Designing a minibinder for the CiaH histidine kinase domain

The target is the histidine kinase domain of the sensor protein CiaH from Streptococcus pneumoniae.

Target sequence: NASHELRTPLAVLQNRLETLFRKPEATIMDVSESIASSLEEVRNMRFLTTSLLNLARRDDGIKPELAEVPTSFFNTTFTNYEMIASENNRVFRFENRIHRTIVTDQLLLKQLMTILFDNAVKYTEEDGEIDFLISATDRNLYLLVSDNGIGISTEDKKKIFDRFYRVDKARTRQKGGFGLGLSLAKQIVDALKGTVTVKDNKPKGTIFEVKIAIQT

Starting binder sequence: SMSDEDFEAYALAAFLLVLLRRAARKAKGKDDSEEDEEKDQKLLQKLIDKIMEEWKESQRKKRQ

Predicted structure:
């Protein structure tokens, strides 16, 4: 049943790709931009499908897949975010205050951090600034994600974690999307027995505060 | 029943279906109305919820 419903969308995608290859007169610029846009959409959809599956495994009574997470995991991940942000003309800074191995679900944690990072890039302008601060106690990991972007209205703050909620397009100039990113982040945080909140940054922008349970 | 690969394929298809519905309206020169957008989002929610439910049921049967 579901595979039958998939055939038409896949055929449309195939035809769009075949059309691109049949336009030899198109400039290299035109083709390159169309390909880059399509690949980014595919990466986003793959990320969301993988995230949903991992959450499903844990949400329905499946225990988190706990693993030892060394401090180097965070430095490696944040260095990668720094590269991605730079490619998108944003400044990314991080501080890792975790000085010992912790125990948590590393896959879900990486997905959570990636969702918040992508959100920060999406809602900051060129030359915008994004800061990650991560720390831990014996029982909890704390992640603070700050940006100096457009901010989130008081009304949107009440709904930003709702599944499929999308911020006003006219105000943010954002396009597309499914309204799943932050709702997935909330679901991941809940699965990890934590909390996530949002507040204004000063003088502008947004701060996401995450607390999740861990072992040391 | 539904494997992890089936789950990923169906979820990808659900996202793709929504993208194609948006593209079809744009190709006809129509703006995305609030009503059309809500219909797409409700469809996506319904499909994702059903995929997750069927996957969870399939995993439960495997454990039995």
């Amino acid at each position: 049943n579901a595979s039958h419903e998939l055939r038409t969308p896949l055929a449309v995608l195939q035809n769009r790709l075949e059309t691109l290859f049949r336009k030899p007169e198109a400039t290299i610029m035109d083709v390159s931009e169309s390909i880059a846009s399509s690949l980014e959409e595919v990466r986003n959809m793959r990320f969301l499908t993988t995230s949903l599956l991992n959450l499903a495994r844990r949400d329905d009574g499946i225990k988190p897949e706990l693993a030892e997470v060394p401090t180097s995991f965070f430095n490696t991940t944040f260095t990668n975010y720094e590269m991605i942000a730079s490619e998108n003309n944003r400044v990314f800074r991080f501080e890792n205050r975790i000085h010992r191995t912790i125990v948590t679900d590393q896959l879900l944690l990486k997905q959570l951090m990636t969702i918040l990072f992508d959100n920060a890039v999406k809602y900051t302008e060129e030359d915008g600034e994004i800061d990650f601060l991560i720390s831990a106690t014996d029982r909890n990991l704390y992640l603070l994600v700050s940006d100096n972007g457009i901010g989130i209205s008081t009304e949107d703050k009440k709904k930003i974690f709702d599944r499929f909620y999308r911020v006003d397009k006219a105000r943010t100039r954002q396009k597309g999307g499914f309204g799943l990113g932050l709702s997935l982040a909330k679901q991941i945080v809940d699965a990890l027995k934590g909390t996530v909140t949002v507040k204004d940054n000063k003088p502008k922008g947004t701060i996401f505060e995450v607390k999740i349970a861990i072992q040391t | 029943s539904m494997s992890d690969e089936d789950f990923e394929a169906y979820a990808l298809a659900a996202f793709l279906l929504v993208l194609l519905r948006r593209a079809a309206r744009k190709a006809k020169g129509k703006d995305d109305s609030e009503e059309d957008e809500e219909k797409d989002q409700k469809l996506l929610q319904k499909l994702i919820d059903k995929i997750m439910e069927e996957w969870k049921e399939s995993q439960r049967k495997k454990r039995q």

Every structure and outcome here reflects a computational prediction of the interface rather than a laboratory measurement.

Round 1. Q: What do F15M, V18I and L20Q do to the starting binder? A: Predicted affinity rises, and this becomes the running best. All three lie in the first helix. M15 keeps phenylalanine's contacts with target M45, L48, T49 and F178 but gives up L52 and L180, so a flexible nonpolar chain seems adequate here. I18 still meets target F178, while Q20 leaves target P9 and V12. Binder E8 gains a hydrogen bond to target T50. No single substitution can be credited.

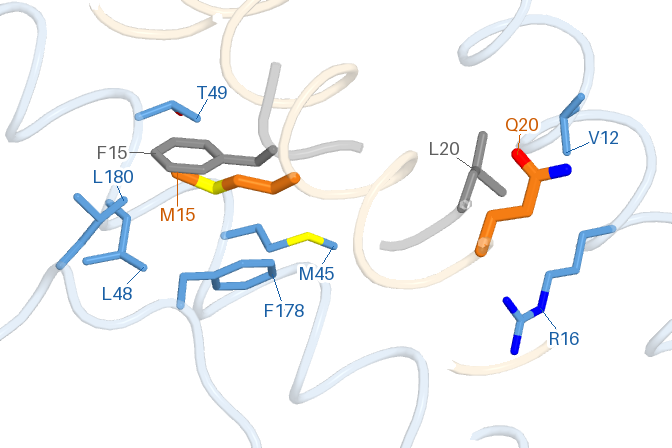
F15M and L20Q near target V12, M45, L48 and F178, with old side chains gray, new ones orange and target residues blue. Dashes in these pictures mark polar contacts in a single prediction; the text counts only contacts that most of the models share.

Round 2. Q: How do L47R, I51T, E54D and K56R fare in the second helix? A: The variant scores level with the running best and is set aside. R47 gains a salt bridge to target E5, and R56 keeps lysine's bridge to target D59. Positions 51 and 54 have no lasting contact before or after. The added contacts bring no net predicted benefit.

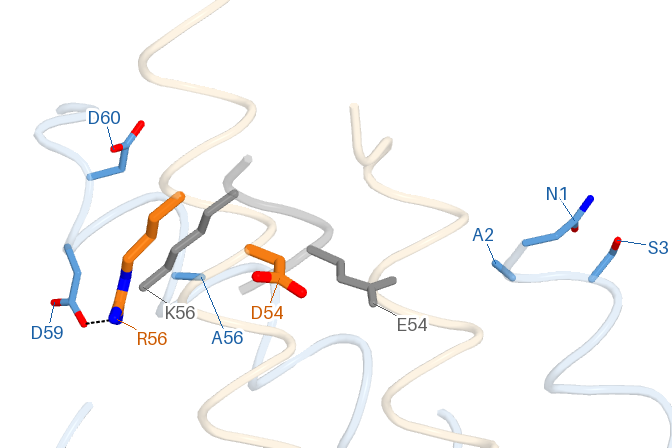
K56R and E54D with target A56, D59 and D60.

Round 3. Q: What follows from E37A and L44Q? A: This is a poorer predicted binder, with no reliable placement, and it is dropped. In the second helix, E37 pairs with target R166 and L44 rests against target F164 and F178. Alanine removes the charge and glutamine brings a polar group to aromatic rings; either could be responsible.

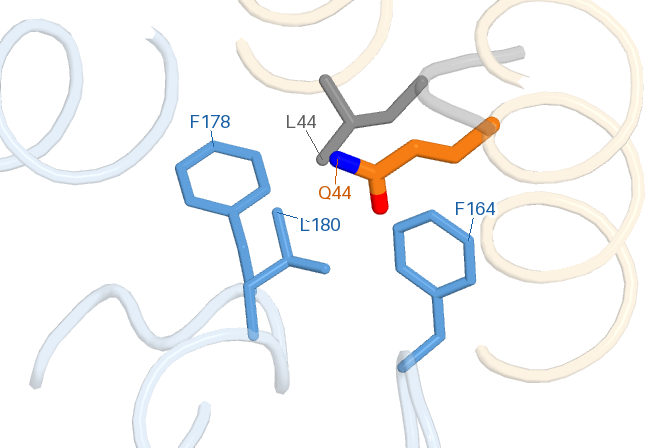
L44Q with target F164, F178 and L180.

Round 4. Q: What about E54Y, W55Q, K56R and Q59Y? A: The variant scores far below the running best, and its position on the target is uncertain. Binder positions 54 and 59 make little contact, and K56R is tolerated in round 2. Suspicion therefore falls on W55Q, which removes a ring lying against target L53, A56 and R57.

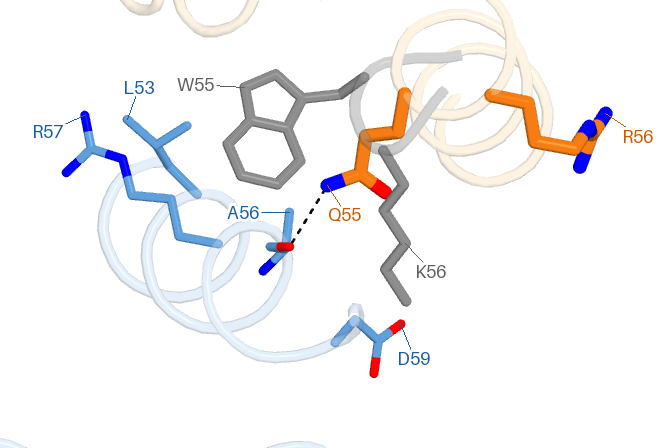
W55Q and K56R with target L53, A56, R57 and D59.

Round 5. Q: How does the binder respond to A11S, M15S, D32N and Q59E? A: Predicted affinity falls sharply, and no dependable arrangement emerges. In the running best, A11 touches target T49 and M15 covers target M45, L48, T49 and F178. Small, polar serines probably cannot fill that largely nonpolar patch. Loop position 32 and position 59 only graze the target.

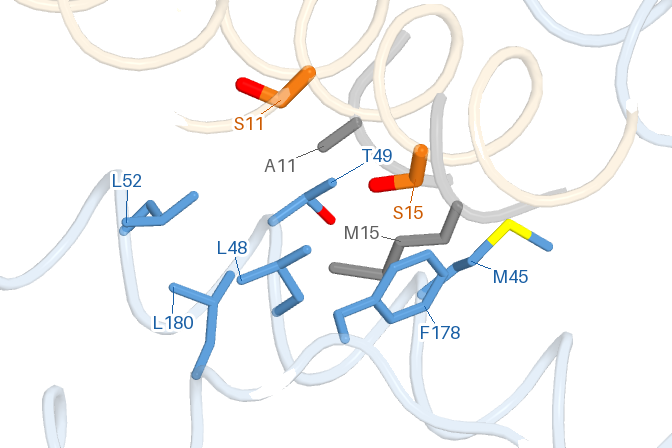
M15S and A11S with target M45, L48, T49 and F178.

Round 6. Q: What is the effect of E37R, L44R and D49E? A: The set is predicted to be very harmful, leaving the binding geometry unresolved. R37 would face target R166 with a like charge, and R44 would put a charge where leucine meets target F164 and F178. D49E, opposite target R163, preserves the negative charge and seems the mildest change.

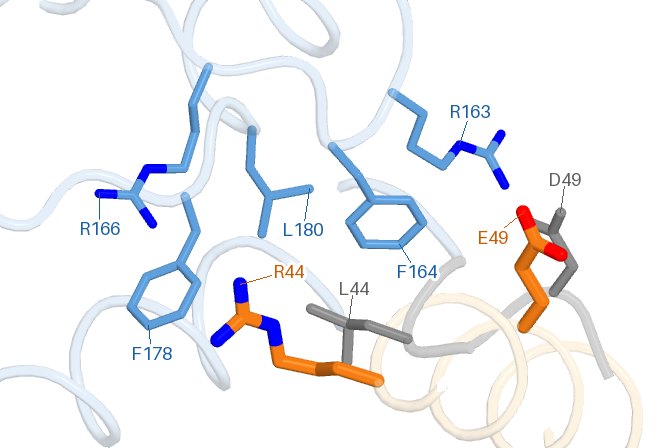
L44R and D49E with target R163, F164, R166 and F178.

Round 7. Q: Where do E34D and W55Y lead? A: The variant scores above the running best and replaces it. Y55 retains tryptophan's contacts with target L53, A56 and R57, suggesting that a smaller aromatic ring suffices. D34 touches target K169, whereas glutamate has no lasting partner. Binder Q41 loses its hydrogen bond to target F164's backbone. Either substitution could account for the gain.

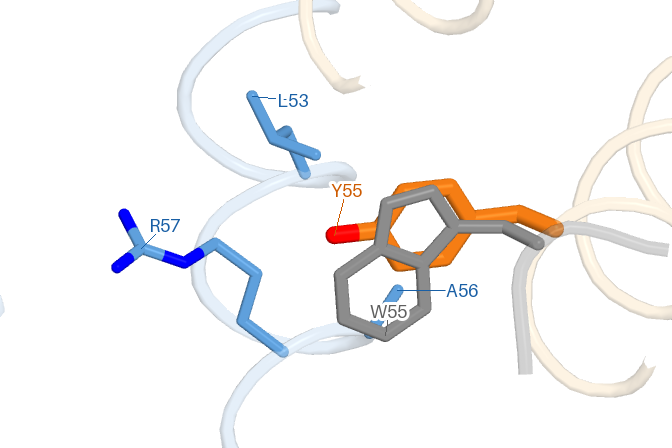
W55Y with target L53, A56 and R57.

Round 8. Q: What happens with L12E and L19Q in the first helix? A: The pair is predicted to be harmless but no help, and is not kept. E12 trades leucine's contact with target M45 for a salt bridge to R46 and contact with T49. Q19 stays on target F178 but leaves E41 and M45. The new charge pair may offset the lost packing.

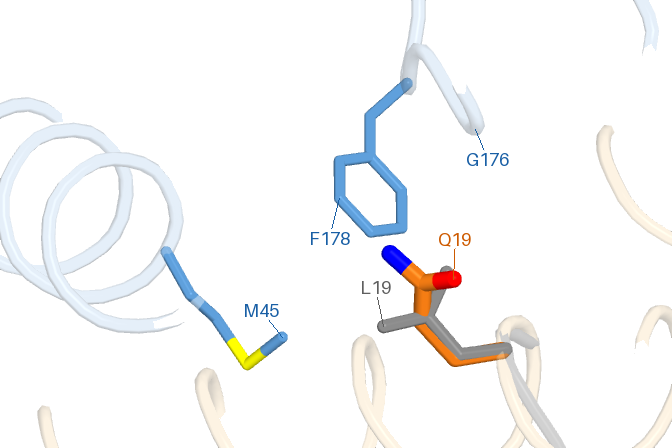
L19Q with target M45, G176 and F178, the old binder superimposed on the new pose.

Round 9. Q: Do Q45R and D49E change anything? A: Predicted affinity holds steady, and the running best stays. R45 lies against target F164 as glutamine does. The longer E49 loses aspartate's salt bridge to target R163, while binder Q41 regains its bond to target F164's backbone. The bridge appears dispensable here, which points to the other substitutions in round 6.

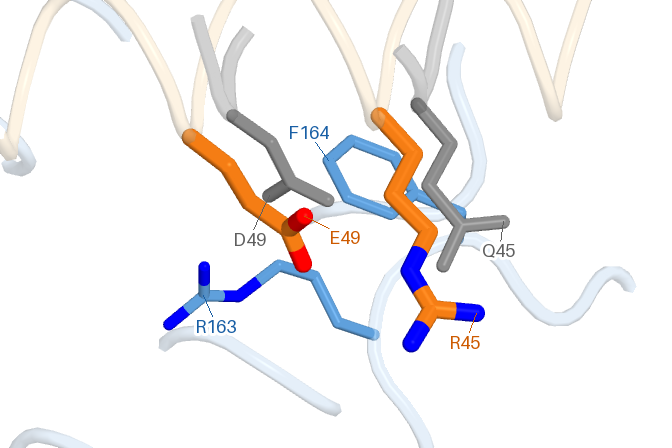
Q45R and D49E with target R163 and F164.

Round 10. Q: What comes of A11V, L16I, L19Q and Q45G? A: This is a better predicted binder and the new running best. V11 brings more nonpolar bulk to target T49. Q19 keeps target F178 and now hydrogen-bonds to E41 and the G176 backbone, which leucine's side chain cannot do. I16 leaves target L13 and M45, and G45 only brushes target R163 and F164. The new bonds may help, though L19Q forms neither in round 8.

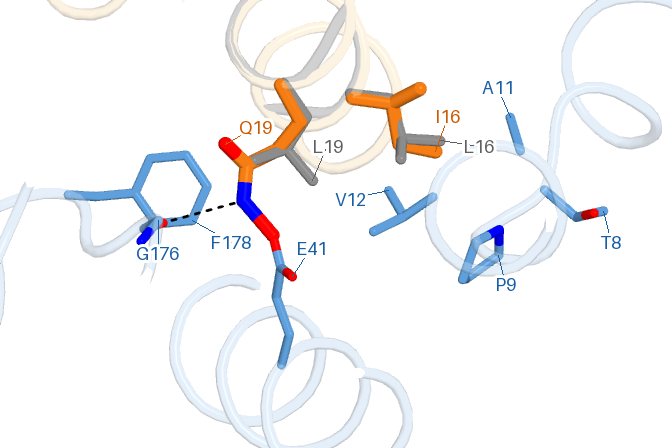
L19Q and L16I with target P9, E41, G176 and F178, the old binder overlaid on the new pose.

Round 11. Q: How do D4G, I16T and Q20M compare? A: They leave the score about unchanged and are not adopted. G4 gives up aspartate's salt bridge to target R57 and most contact with L53. T16, like isoleucine, is marginal, while M20 finds target L17. These first-helix positions are either forgiving or compensate for one another.

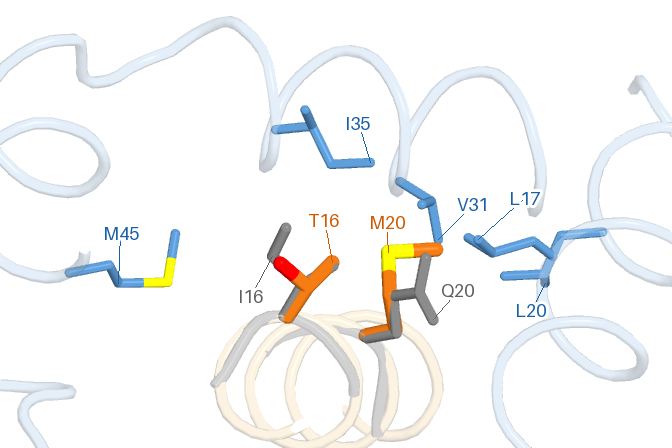
I16T and Q20M with target L17, L20 and M45, the old binder superimposed on the new pose.

Round 12. Q: What do F7Y, A9Y and Q41I bring? A: The variant is inferior by the score and is discarded. Y7 keeps target L52 and L53 but loses A56, and the previously uninvolved position 9 reaches target L10. I41 touches target F164 and F178 but cannot make glutamine's hydrogen bond to the F164 backbone. Binder E38 gains salt bridges to target R166 and K169, so the contacts do not clearly explain the decline.

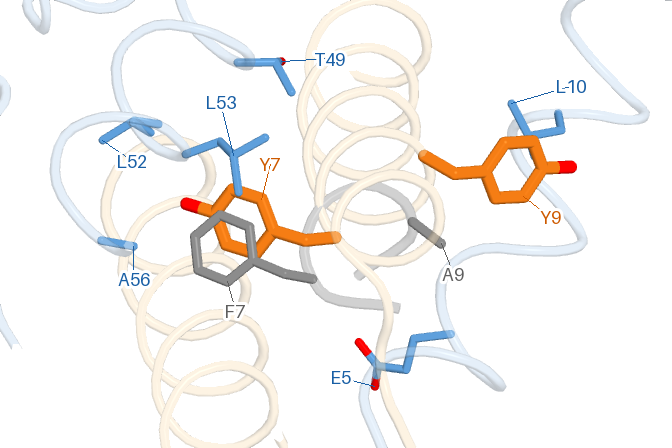
F7Y and A9Y with target L10, L52, L53 and A56.

Round 13. Q: What results from L12E, K30R, M52I and K56R? A: The variant is superior by the score and becomes the running best. R56 keeps lysine's contact with target D59 and adds hydrogen bonds to the L55 and A56 backbone, which suits arginine's several donors. E12 moves from target P9 and M45 to T49, I52 eases off target A56, and loop position 30 stays free. The new bonds are a plausible cause, although K56R and L12E each also appear in a neutral round.

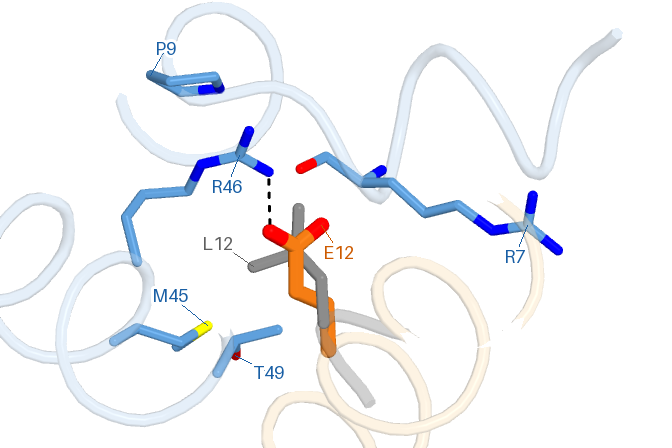
L12E with target P9, M45, R46 and T49.

Round 14. Q: What is the verdict on E8F, I16L and R60M? A: Predicted affinity falls steeply, so none is kept. F8 lies against target R46, T49 and T50 but loses glutamate's hydrogen bond to T50 and contact with L53. M60 forfeits the salt bridge to target D59. L16 keeps target M45 and adds V12. The lost polar pairings are the likelier cause.

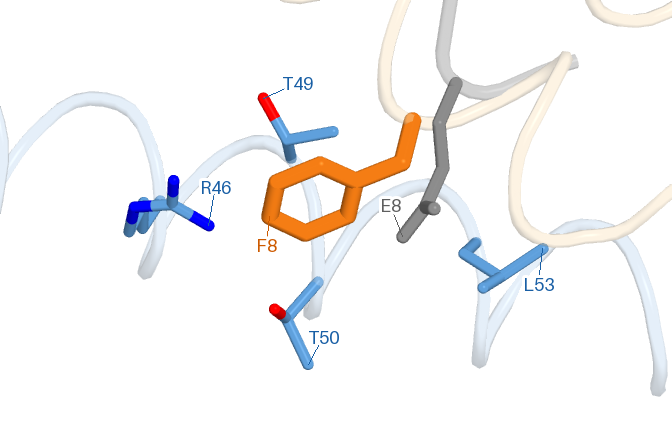
E8F with target R46, T49, T50 and L53.

Round 15. Q: How do E12K, Q41R, R56E and R60N turn out? A: This is a much poorer predicted binder that cannot be placed reliably. K12 and R41 bring positive charge toward an arginine-rich surface, the latter replacing the amide bonded to target F164's backbone. E56 would set an acid beside target D59, and N60 cannot keep the salt bridge to it. Mismatched charge is a reasonable explanation.

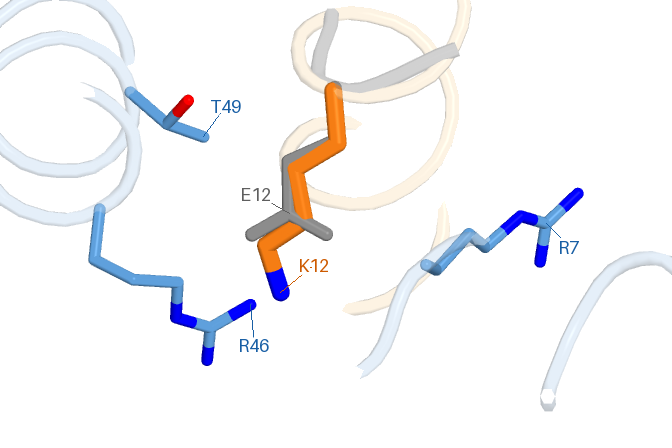
E12K with target R7, R46 and T49, the variant overlaid on the earlier design's pose.

Round 16. Q: What do D4V, F7M, E12H and I48F do? A: The design scores far below the running best, with no trustworthy arrangement. V4 cannot pair with target R57, though round 11 tolerates that loss. M7 removes the ring from target L52, L53 and A56, F48 may crowd target L52, and H12 replaces the acid at target T49. Disturbed packing around target L52 is one possible reason.

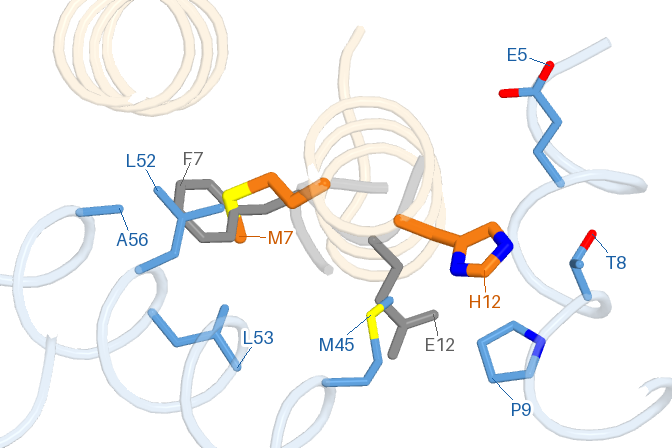
E12H and F7M with target M45, L52, L53 and A56.

Round 17. Q: What happens with E37R, L44Y, Y55L and R56T? A: Together they are predicted to be very harmful, and the placement is uncertain. R37 reverses the charge facing target R166 and R173, and Y44 may be too bulky beside target F164 and F178. L55 removes the ring from target L53, A56 and R57, while T56 is probably too short for arginine's bonds to the target backbone. Their effects cannot be separated.

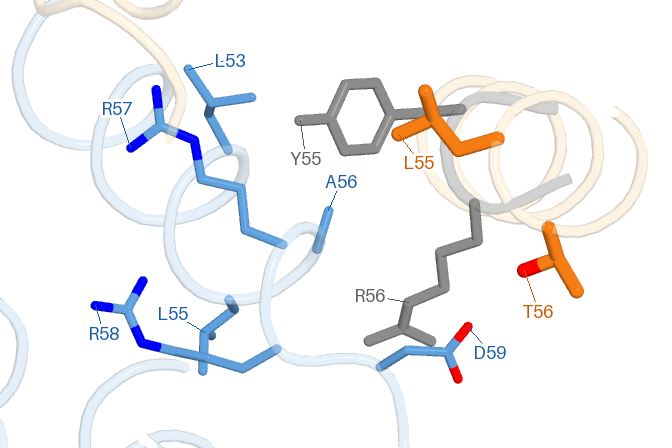
Y55L and R56T with target L53, L55, A56, R57 and D59, the variant overlaid on the earlier design's pose.

The best design overall comes from round 13 and carries the substitutions of rounds 1, 7, 10 and 13. It scores far above the start, with a confidently predicted interface.

Final binder sequence: SMSDEDFEAYVEAAMILIQQRRAARKAKGRDDSDEDEEKDQKLLGKLIDKIIEEYRESQRKKRQ

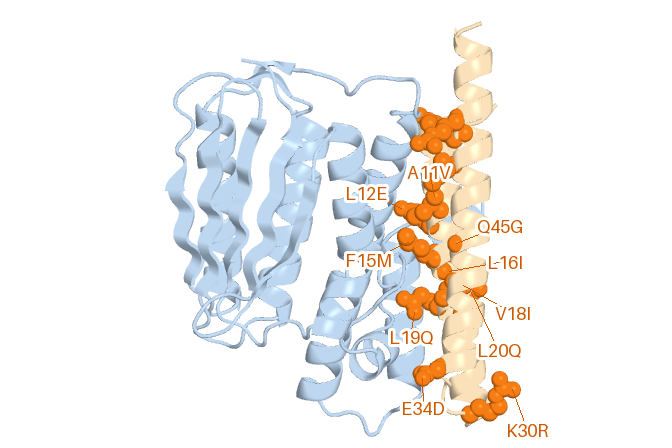
The final complex, with the target pale blue, the binder pale orange and side chains that differ from the start as orange spheres.

What does this target want from a binder? Since substitutions always come in groups, these preferences are inferences. The predictions favor nonpolar cover for two patches. Binder F7, I48 and an aromatic residue at 55 cover target L52, L53 and A56. Binder M15, I18 and L44 cover target M45, L48, F164 and F178, with V11 nearby on target T49.

Around these patches, the predictions favor matched polar groups: binder E8 at target T50, Q19 at target E41, and Q41 at the target F164 backbone. Acids at binder 34 and 37 face target R173 and R166, while arginines at 56 and 60 meet the target L55 and A56 backbone and D59. Binder positions 4, 16, 20, 45 and 49 appear more tolerant.

The predictions argue against small polar residues at binder 11 and 15, losing the ring at 7 or 55, replacing E8 with an aromatic, and reversing the charges at 12, 37 or 56. Binder E37 and L44 are best left alone, as every variant changing that pair scores lower.